The target, an 8-oxo-dGTP diphosphatase from Oscillospiraceae: MCSVSAAILYQHQKLLIGQRKAGDSCPLLWEFPGGKQESNETAERCVVRECREELGIVVKPLSVCYRTVYAYPDRTVRLIFFFVKKVCGKEQTYVHNKLLWVPPDKLKQYSFCPANHELIYKLSHTSLDIFEKIFGD

The starting nanobody: QVQLQESGGGLVQAGGSLRLSCAASGYTFSLFDMGWYRQAPGKEREFVAAIHFGGITTYADSVKGRFTISRDNAKNTVYLQMNSLKPEDTAVYYCAAARSFSRGMDYWGQGTQVTVSS

The site centered on the target's loop from Ala22 to Pro27 and the adjoining Leu28 and Leu29, flanked by Tyr72 to Arg75 and by helical Pro114 and His117. The nanobody laid CDR3 along that loop, with CDR1 near the target's Pro73 and CDR2 reaching Pro114. Numbering is sequential along each chain, not an antibody scheme, and all swaps are in the binder. Every structure and outcome here was computed, with nothing measured in an assay.

The first candidate, Gly104→Ser in CDR3, had lower predicted affinity than the start. The glycine's backbone had hydrogen-bonded to the target's Gly23 and Asp24. The variant could not be placed reliably, leaving the cause unclear.

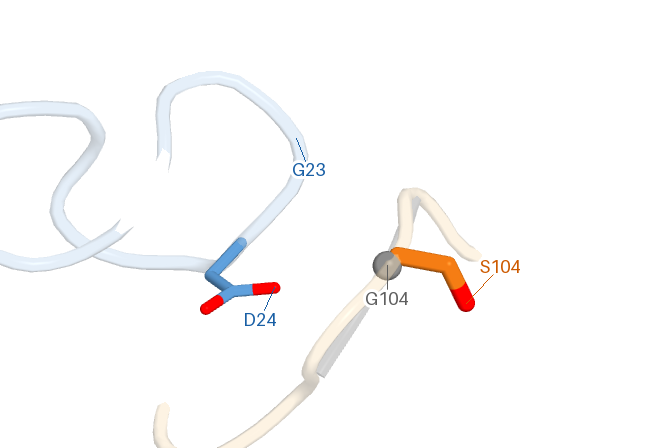
Gly104→Ser laid onto the earlier pose by the target's Gly23 and Asp24, with the old residue gray, the new one orange and the target blue. Only one of the repeated predictions is pictured each time, with dashes for its possible hydrogen bonds; the text goes by what most predictions agree on, which may be fewer bonds.

Ile56→Thr in CDR2 was predicted to be damaging. Isoleucine had rested against the target's Leu29 and Pro114. No dependable pose emerged, but a smaller, more polar side chain probably suits that hydrophobic patch less.

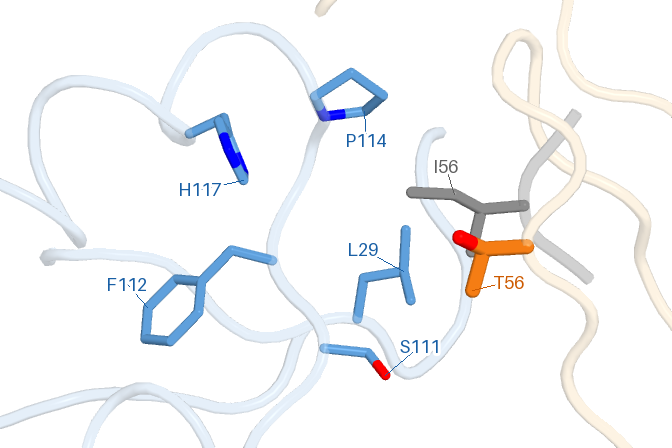
Ile56→Thr near the target's Leu29, Pro114 and His117.

With Thr58→Asn, also in CDR2, predicted affinity decreased. Threonine had hydrogen-bonded to the target's Pro27 backbone while touching Leu28 and Leu29. The new arrangement was uncertain, though asparagine lacks the methyl group that may suit those leucines.

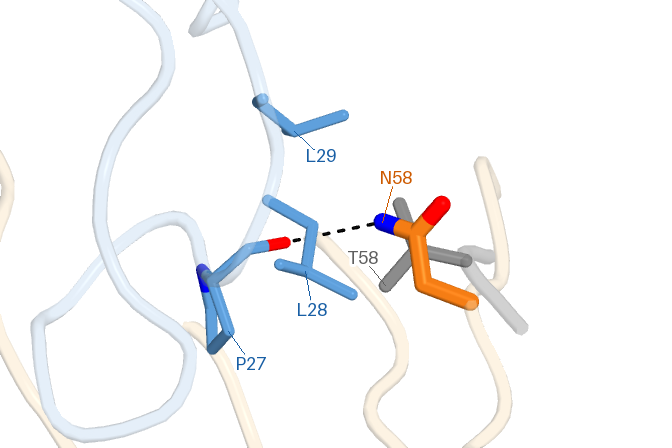
Thr58→Asn beside the target's Pro27, Leu28 and Leu29.

The Met105→Gln candidate was predicted to bind worse, and its placement was unresolved. This CDR3 methionine had made a backbone hydrogen bond with the target's Gly23. Glutamine could do the same, so the contacts do not explain the loss.

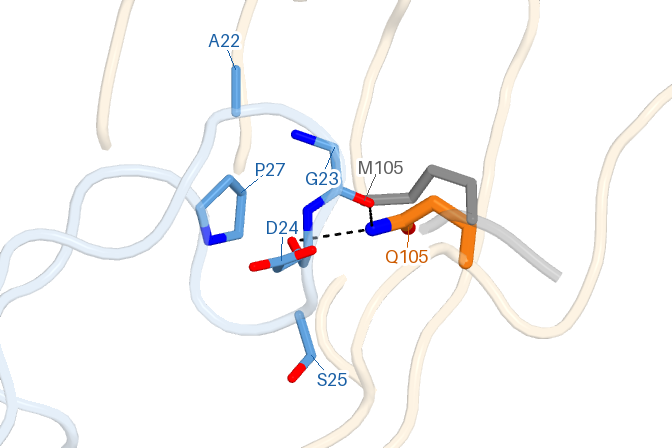
Met105→Gln near the target's Ala22, Gly23 and Asp24.

Phe32→Glu in CDR1 gave much higher predicted affinity and became the best design so far. Phenylalanine had no consistent target contact, whereas glutamate lay against the target's Tyr72. The binder's Asp33 also settled against the target's Ser25 and Pro27, although the binder's Leu31 and Phe53 lost contact with Pro73 and Tyr72, respectively. No salt bridge appeared for the glutamate, so the gain may reflect a better-seated loop.

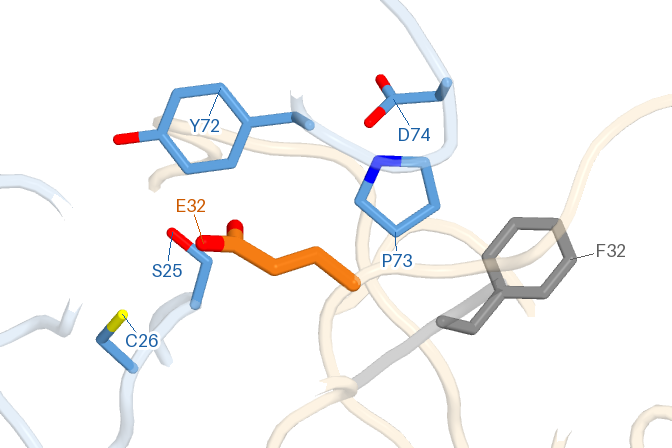
Phe32→Glu near the target's Ser25, Tyr72 and Pro73.

On that background, Gly54→Val in CDR2 was computed to be favorable and was kept. Glycine had made no lasting contact, but valine reached the target's Pro114, plausibly adding hydrophobic burial. The binder's Phe53 gained the target's Tyr70 and Tyr72, while its Ile56 and Thr58 left the target's Leu29, and Thr58 lost its hydrogen bond.

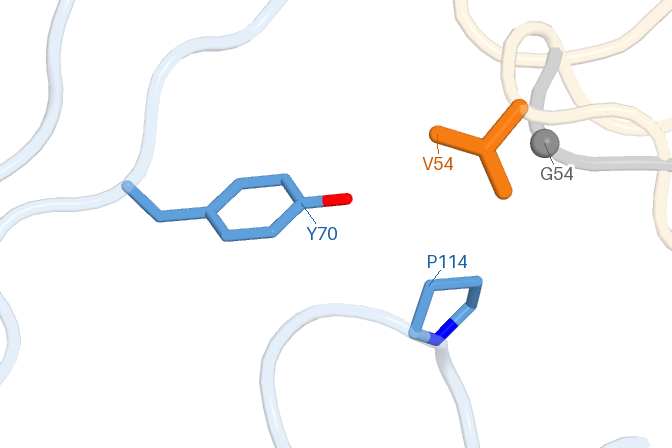
Gly54→Val with the target's Tyr70 and Pro114.

Predicted affinity decreased sharply with Phe101→Met in CDR3. The ring had sat among the target's Val4, Lys36, Tyr72 and Val77, with its backbone bonded to Ser25. The variant had no trustworthy pose; in this background, a flexible chain may have filled the pocket less well.

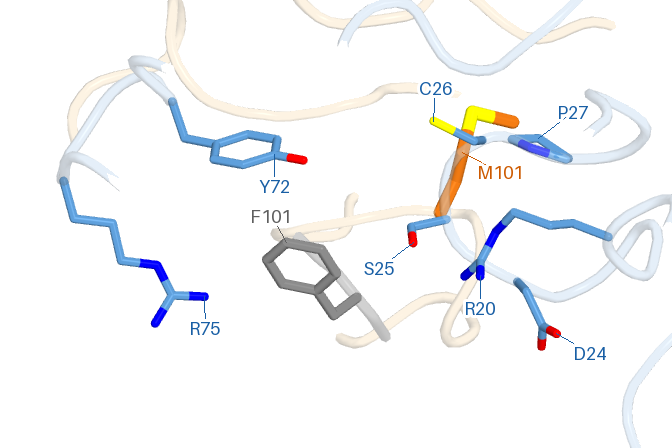
Phe101→Met laid onto the earlier pose, near the target's Ser25, Tyr72 and Arg75.

Phe101→Tyr was computed to be unfavorable. Tyrosine kept most of the ring's contacts, trading the target's Lys36 for Leu79. The binder's Ile56 and Thr58 regained their lost contacts, while its Phe53 left the target's Tyr70. The added hydroxyl may be awkward in a largely nonpolar pocket.

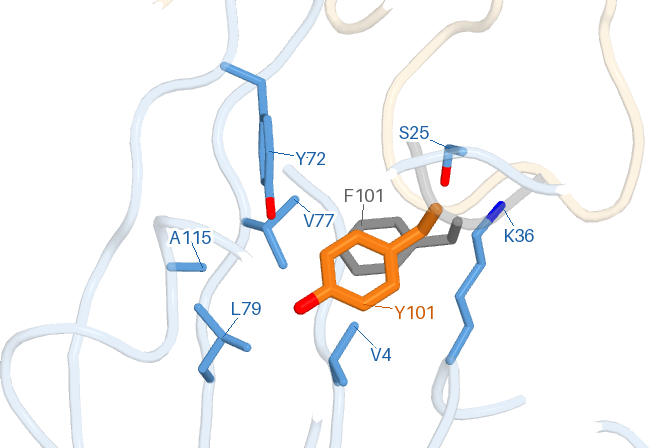
Phe101→Tyr among the target's Val4, Lys36, Tyr72, Val77 and Leu79.

The Thr58→Ser candidate was predicted to bind far worse than the best design so far. Serine hydrogen-bonded to the target's Pro27 backbone but gave up threonine's contact with Leu28. CDR1 gained contacts around the target's Pro73, while the binder's Phe53 lost Tyr70 and Tyr72. As with asparagine, the missing methyl group may have mattered.

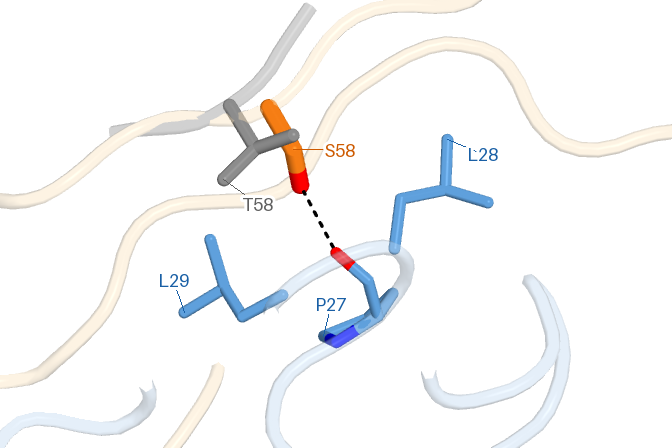
Thr58→Ser beside the target's Pro27, Leu28 and Leu29.

Phe53→Tyr in CDR2 was predicted to be tolerated, with no clear gain, and was not adopted. The ring kept the target's Pro73 but lost Tyr70 and Tyr72. Possibly in compensation, the binder's Glu32 reached Pro73, Ile56 returned to the target's Leu29, and Thr58 recovered its hydrogen bond.

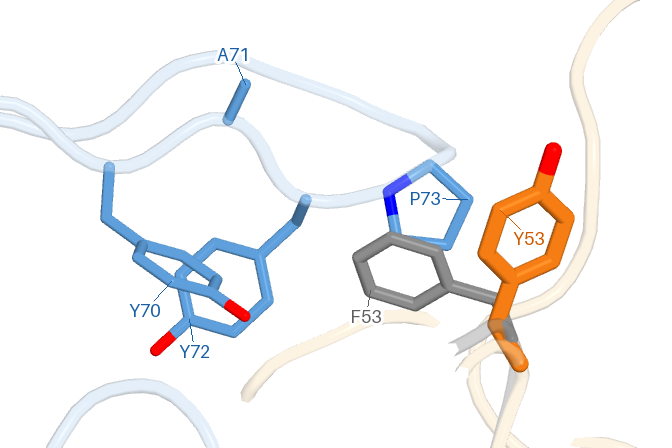
Phe53→Tyr with the target's Tyr70, Tyr72 and Pro73.

For Phe29→Asn + His52→Asp + Thr58→Gln, predicted affinity was much lower. In CDR1, position 29 lost a backbone hydrogen bond with the target's Asp74 and only grazed Pro73. In CDR2, aspartate scarcely reached the target's Pro114, where histidine had rested, and glutamine moved from the target's Leu28 to Leu29. Any of these could have contributed.

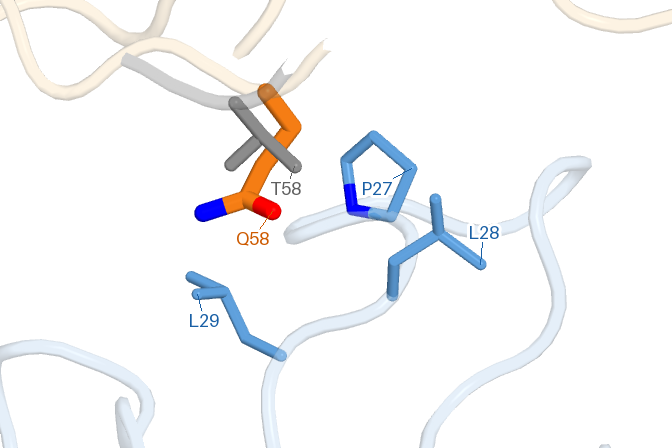
Thr58→Gln near the target's Pro27, Leu28 and Leu29.

Ile56→Met was predicted to be advantageous and was carried forward. Isoleucine had by then touched only the target's Pro114, whereas methionine spanned Leu29, Ser111 and Pro114. Together with the threonine result, this suggests that the patch rewards a long nonpolar side chain.

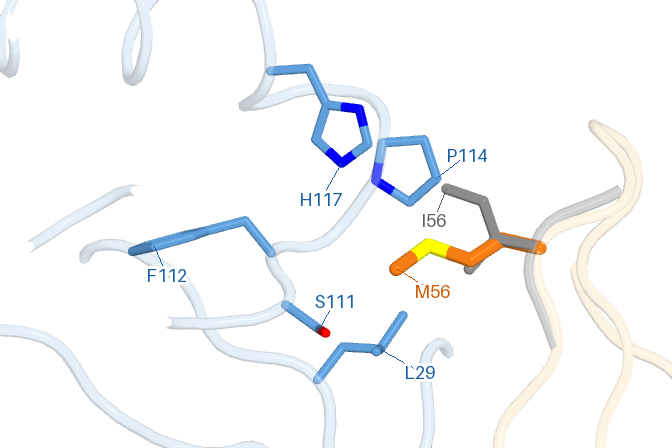
Ile56→Met among the target's Leu29, Ser111, Pro114 and His117.

Predicted affinity increased with Asp33→Thr + Phe53→Tyr + Phe101→Met, making this the best design so far. In CDR1, Thr33 kept aspartate's contact with the target's Ser25 and its bond to the Cys26 backbone, and added Pro27. The binder's Tyr53 held only Pro73, and its Met101 occupied the pocket, exchanging the target's Val77 for Arg75. The binder's Met56 shifted from the target's Ser111 to His117, and Thr58 regained its hydrogen bond. Alone in an earlier background, Tyr53 had been neutral and Met101 very damaging, so context evidently mattered. Thr33 was never tested separately and cannot be given the credit.

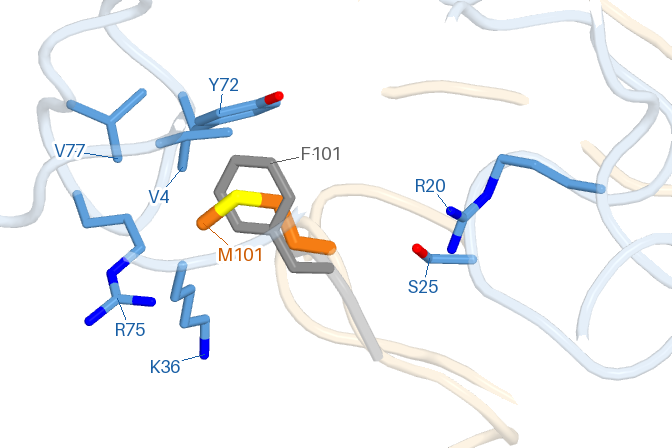
Phe101→Met among the target's Val4, Lys36, Tyr72 and Arg75.

Ser30→Asn + Leu31→Lys + Tyr53→Arg was computed to be strongly unfavorable. In CDR1, asparagine moved closer to the target's Pro73, and lysine, like leucine, merely brushed it. Arginine kept tyrosine's contact with that proline, while the binder's Phe29 lost the target's Asp74. Added positive charge beside a nonpolar ring may have been costly, but no swap was isolated.

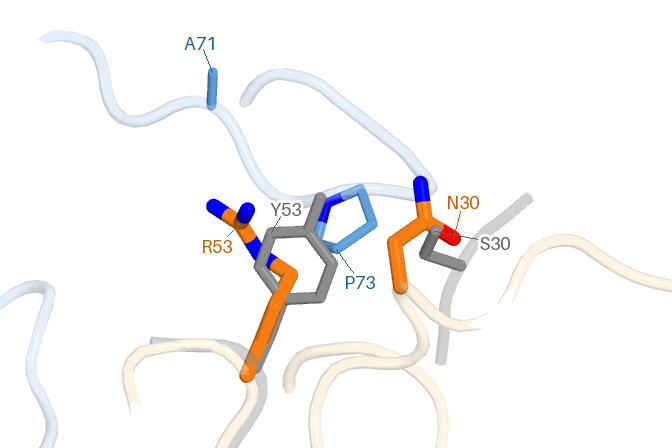
Tyr53→Arg and Ser30→Asn near the target's Ala71 and Pro73.

Leu31→Ile + Arg99→Lys + Gly104→Val left predicted affinity about the same and was not kept. Position 31 stayed at the fringe of the target's Pro73, and CDR3 position 99 at the fringe of Ser25 and Asp74. Valine lost glycine's backbone bonds to the target's Gly23 and Asp24. Glycine was thus not essential in this combination, despite the earlier serine result.

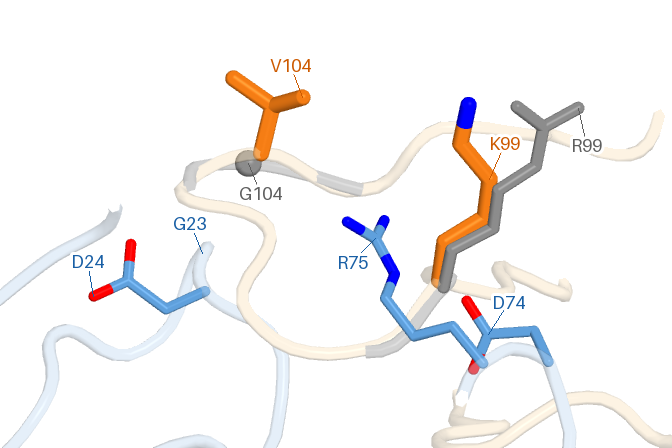
Gly104→Val and Arg99→Lys with the target's Gly23, Asp24, Asp74 and Arg75.

The Ser30→Ile candidate was predicted to bind worse. Serine had only skimmed the target's Pro73 and Asp74. Isoleucine pressed against Pro73 while the binder's Glu32 lost it, so extra bulk may have displaced a useful contact. A new hydrogen bond from the binder's Tyr53 to the target's Ala71 backbone did not make up the difference.

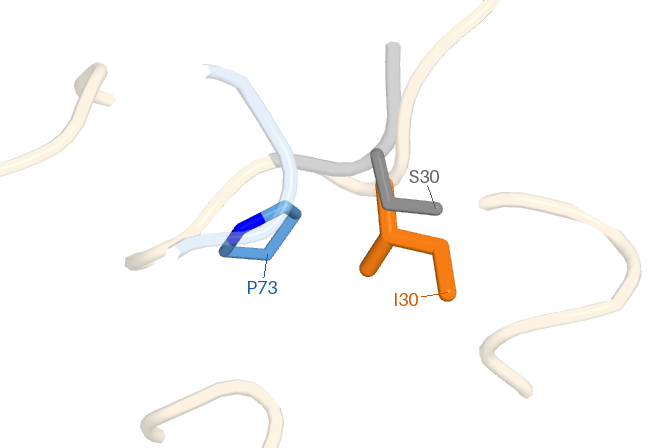
Ser30→Ile beside the target's Pro73.

Arg99→Leu was computed to be neutral and was not adopted. Arginine had been marginal to the target's Ser25 and Asp74, and leucine lay against Asp74. A nonpolar contact with an acidic residue presumably offered little.

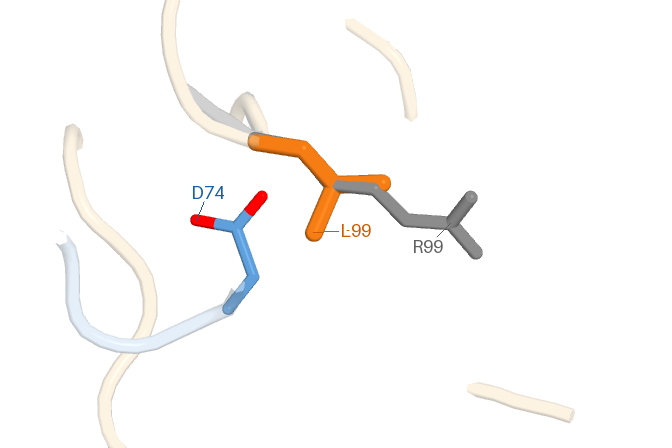
Arg99→Leu beside the target's Asp74.

The best design overall carried Phe32→Glu + Asp33→Thr + Phe53→Tyr + Gly54→Val + Ile56→Met + Phe101→Met. It was predicted to bind far better than the start, with a confidently modelled interface.

Its sequence: QVQLQESGGGLVQAGGSLRLSCAASGYTFSLETMGWYRQAPGKEREFVAAIHYVGMTTYADSVKGRFTISRDNAKNTVYLQMNSLKPEDTAVYYCAAARSMSRGMDYWGQGTQVTVSS

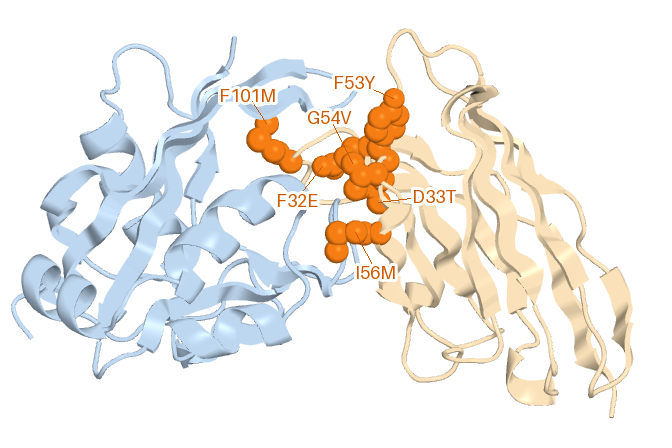
The final complex, with the target pale blue, the binder pale orange and the side chains changed from the start as orange spheres.

For this target, the predictions favor a binder that hydrogen-bonds to the Ala22 to Pro27 loop through the CDR3 backbone at positions 101, 102, 104 and 105, helped by its Thr33, Tyr37 and Thr58. The binder's framework Phe47 covered the target's Pro27 and Leu28, and its Arg103 formed a salt bridge with the target's Glu54, though neither was varied. Around the target's Leu29, Pro114 and His117, the predictions favor nonpolar reach from valine at binder position 54 and methionine at 56. Near the target's Tyr72 and Pro73, they favor glutamate at 32, an aromatic ring at 53 and a small residue at 30. Position 101 suited a hydrophobic side chain, with methionine succeeding only alongside other swaps, while position 99 was permissive.

The predictions argue against replacing Thr58, and against threonine at 56, tyrosine at 101, isoleucine at 30, serine at 104 and glutamine at 105. Both combinations that brought several polar or charged residues into CDR1 and CDR2 also fared poorly. Each preference belongs to the background in which it was computed, since the same swap could appear in both a losing and a winning design.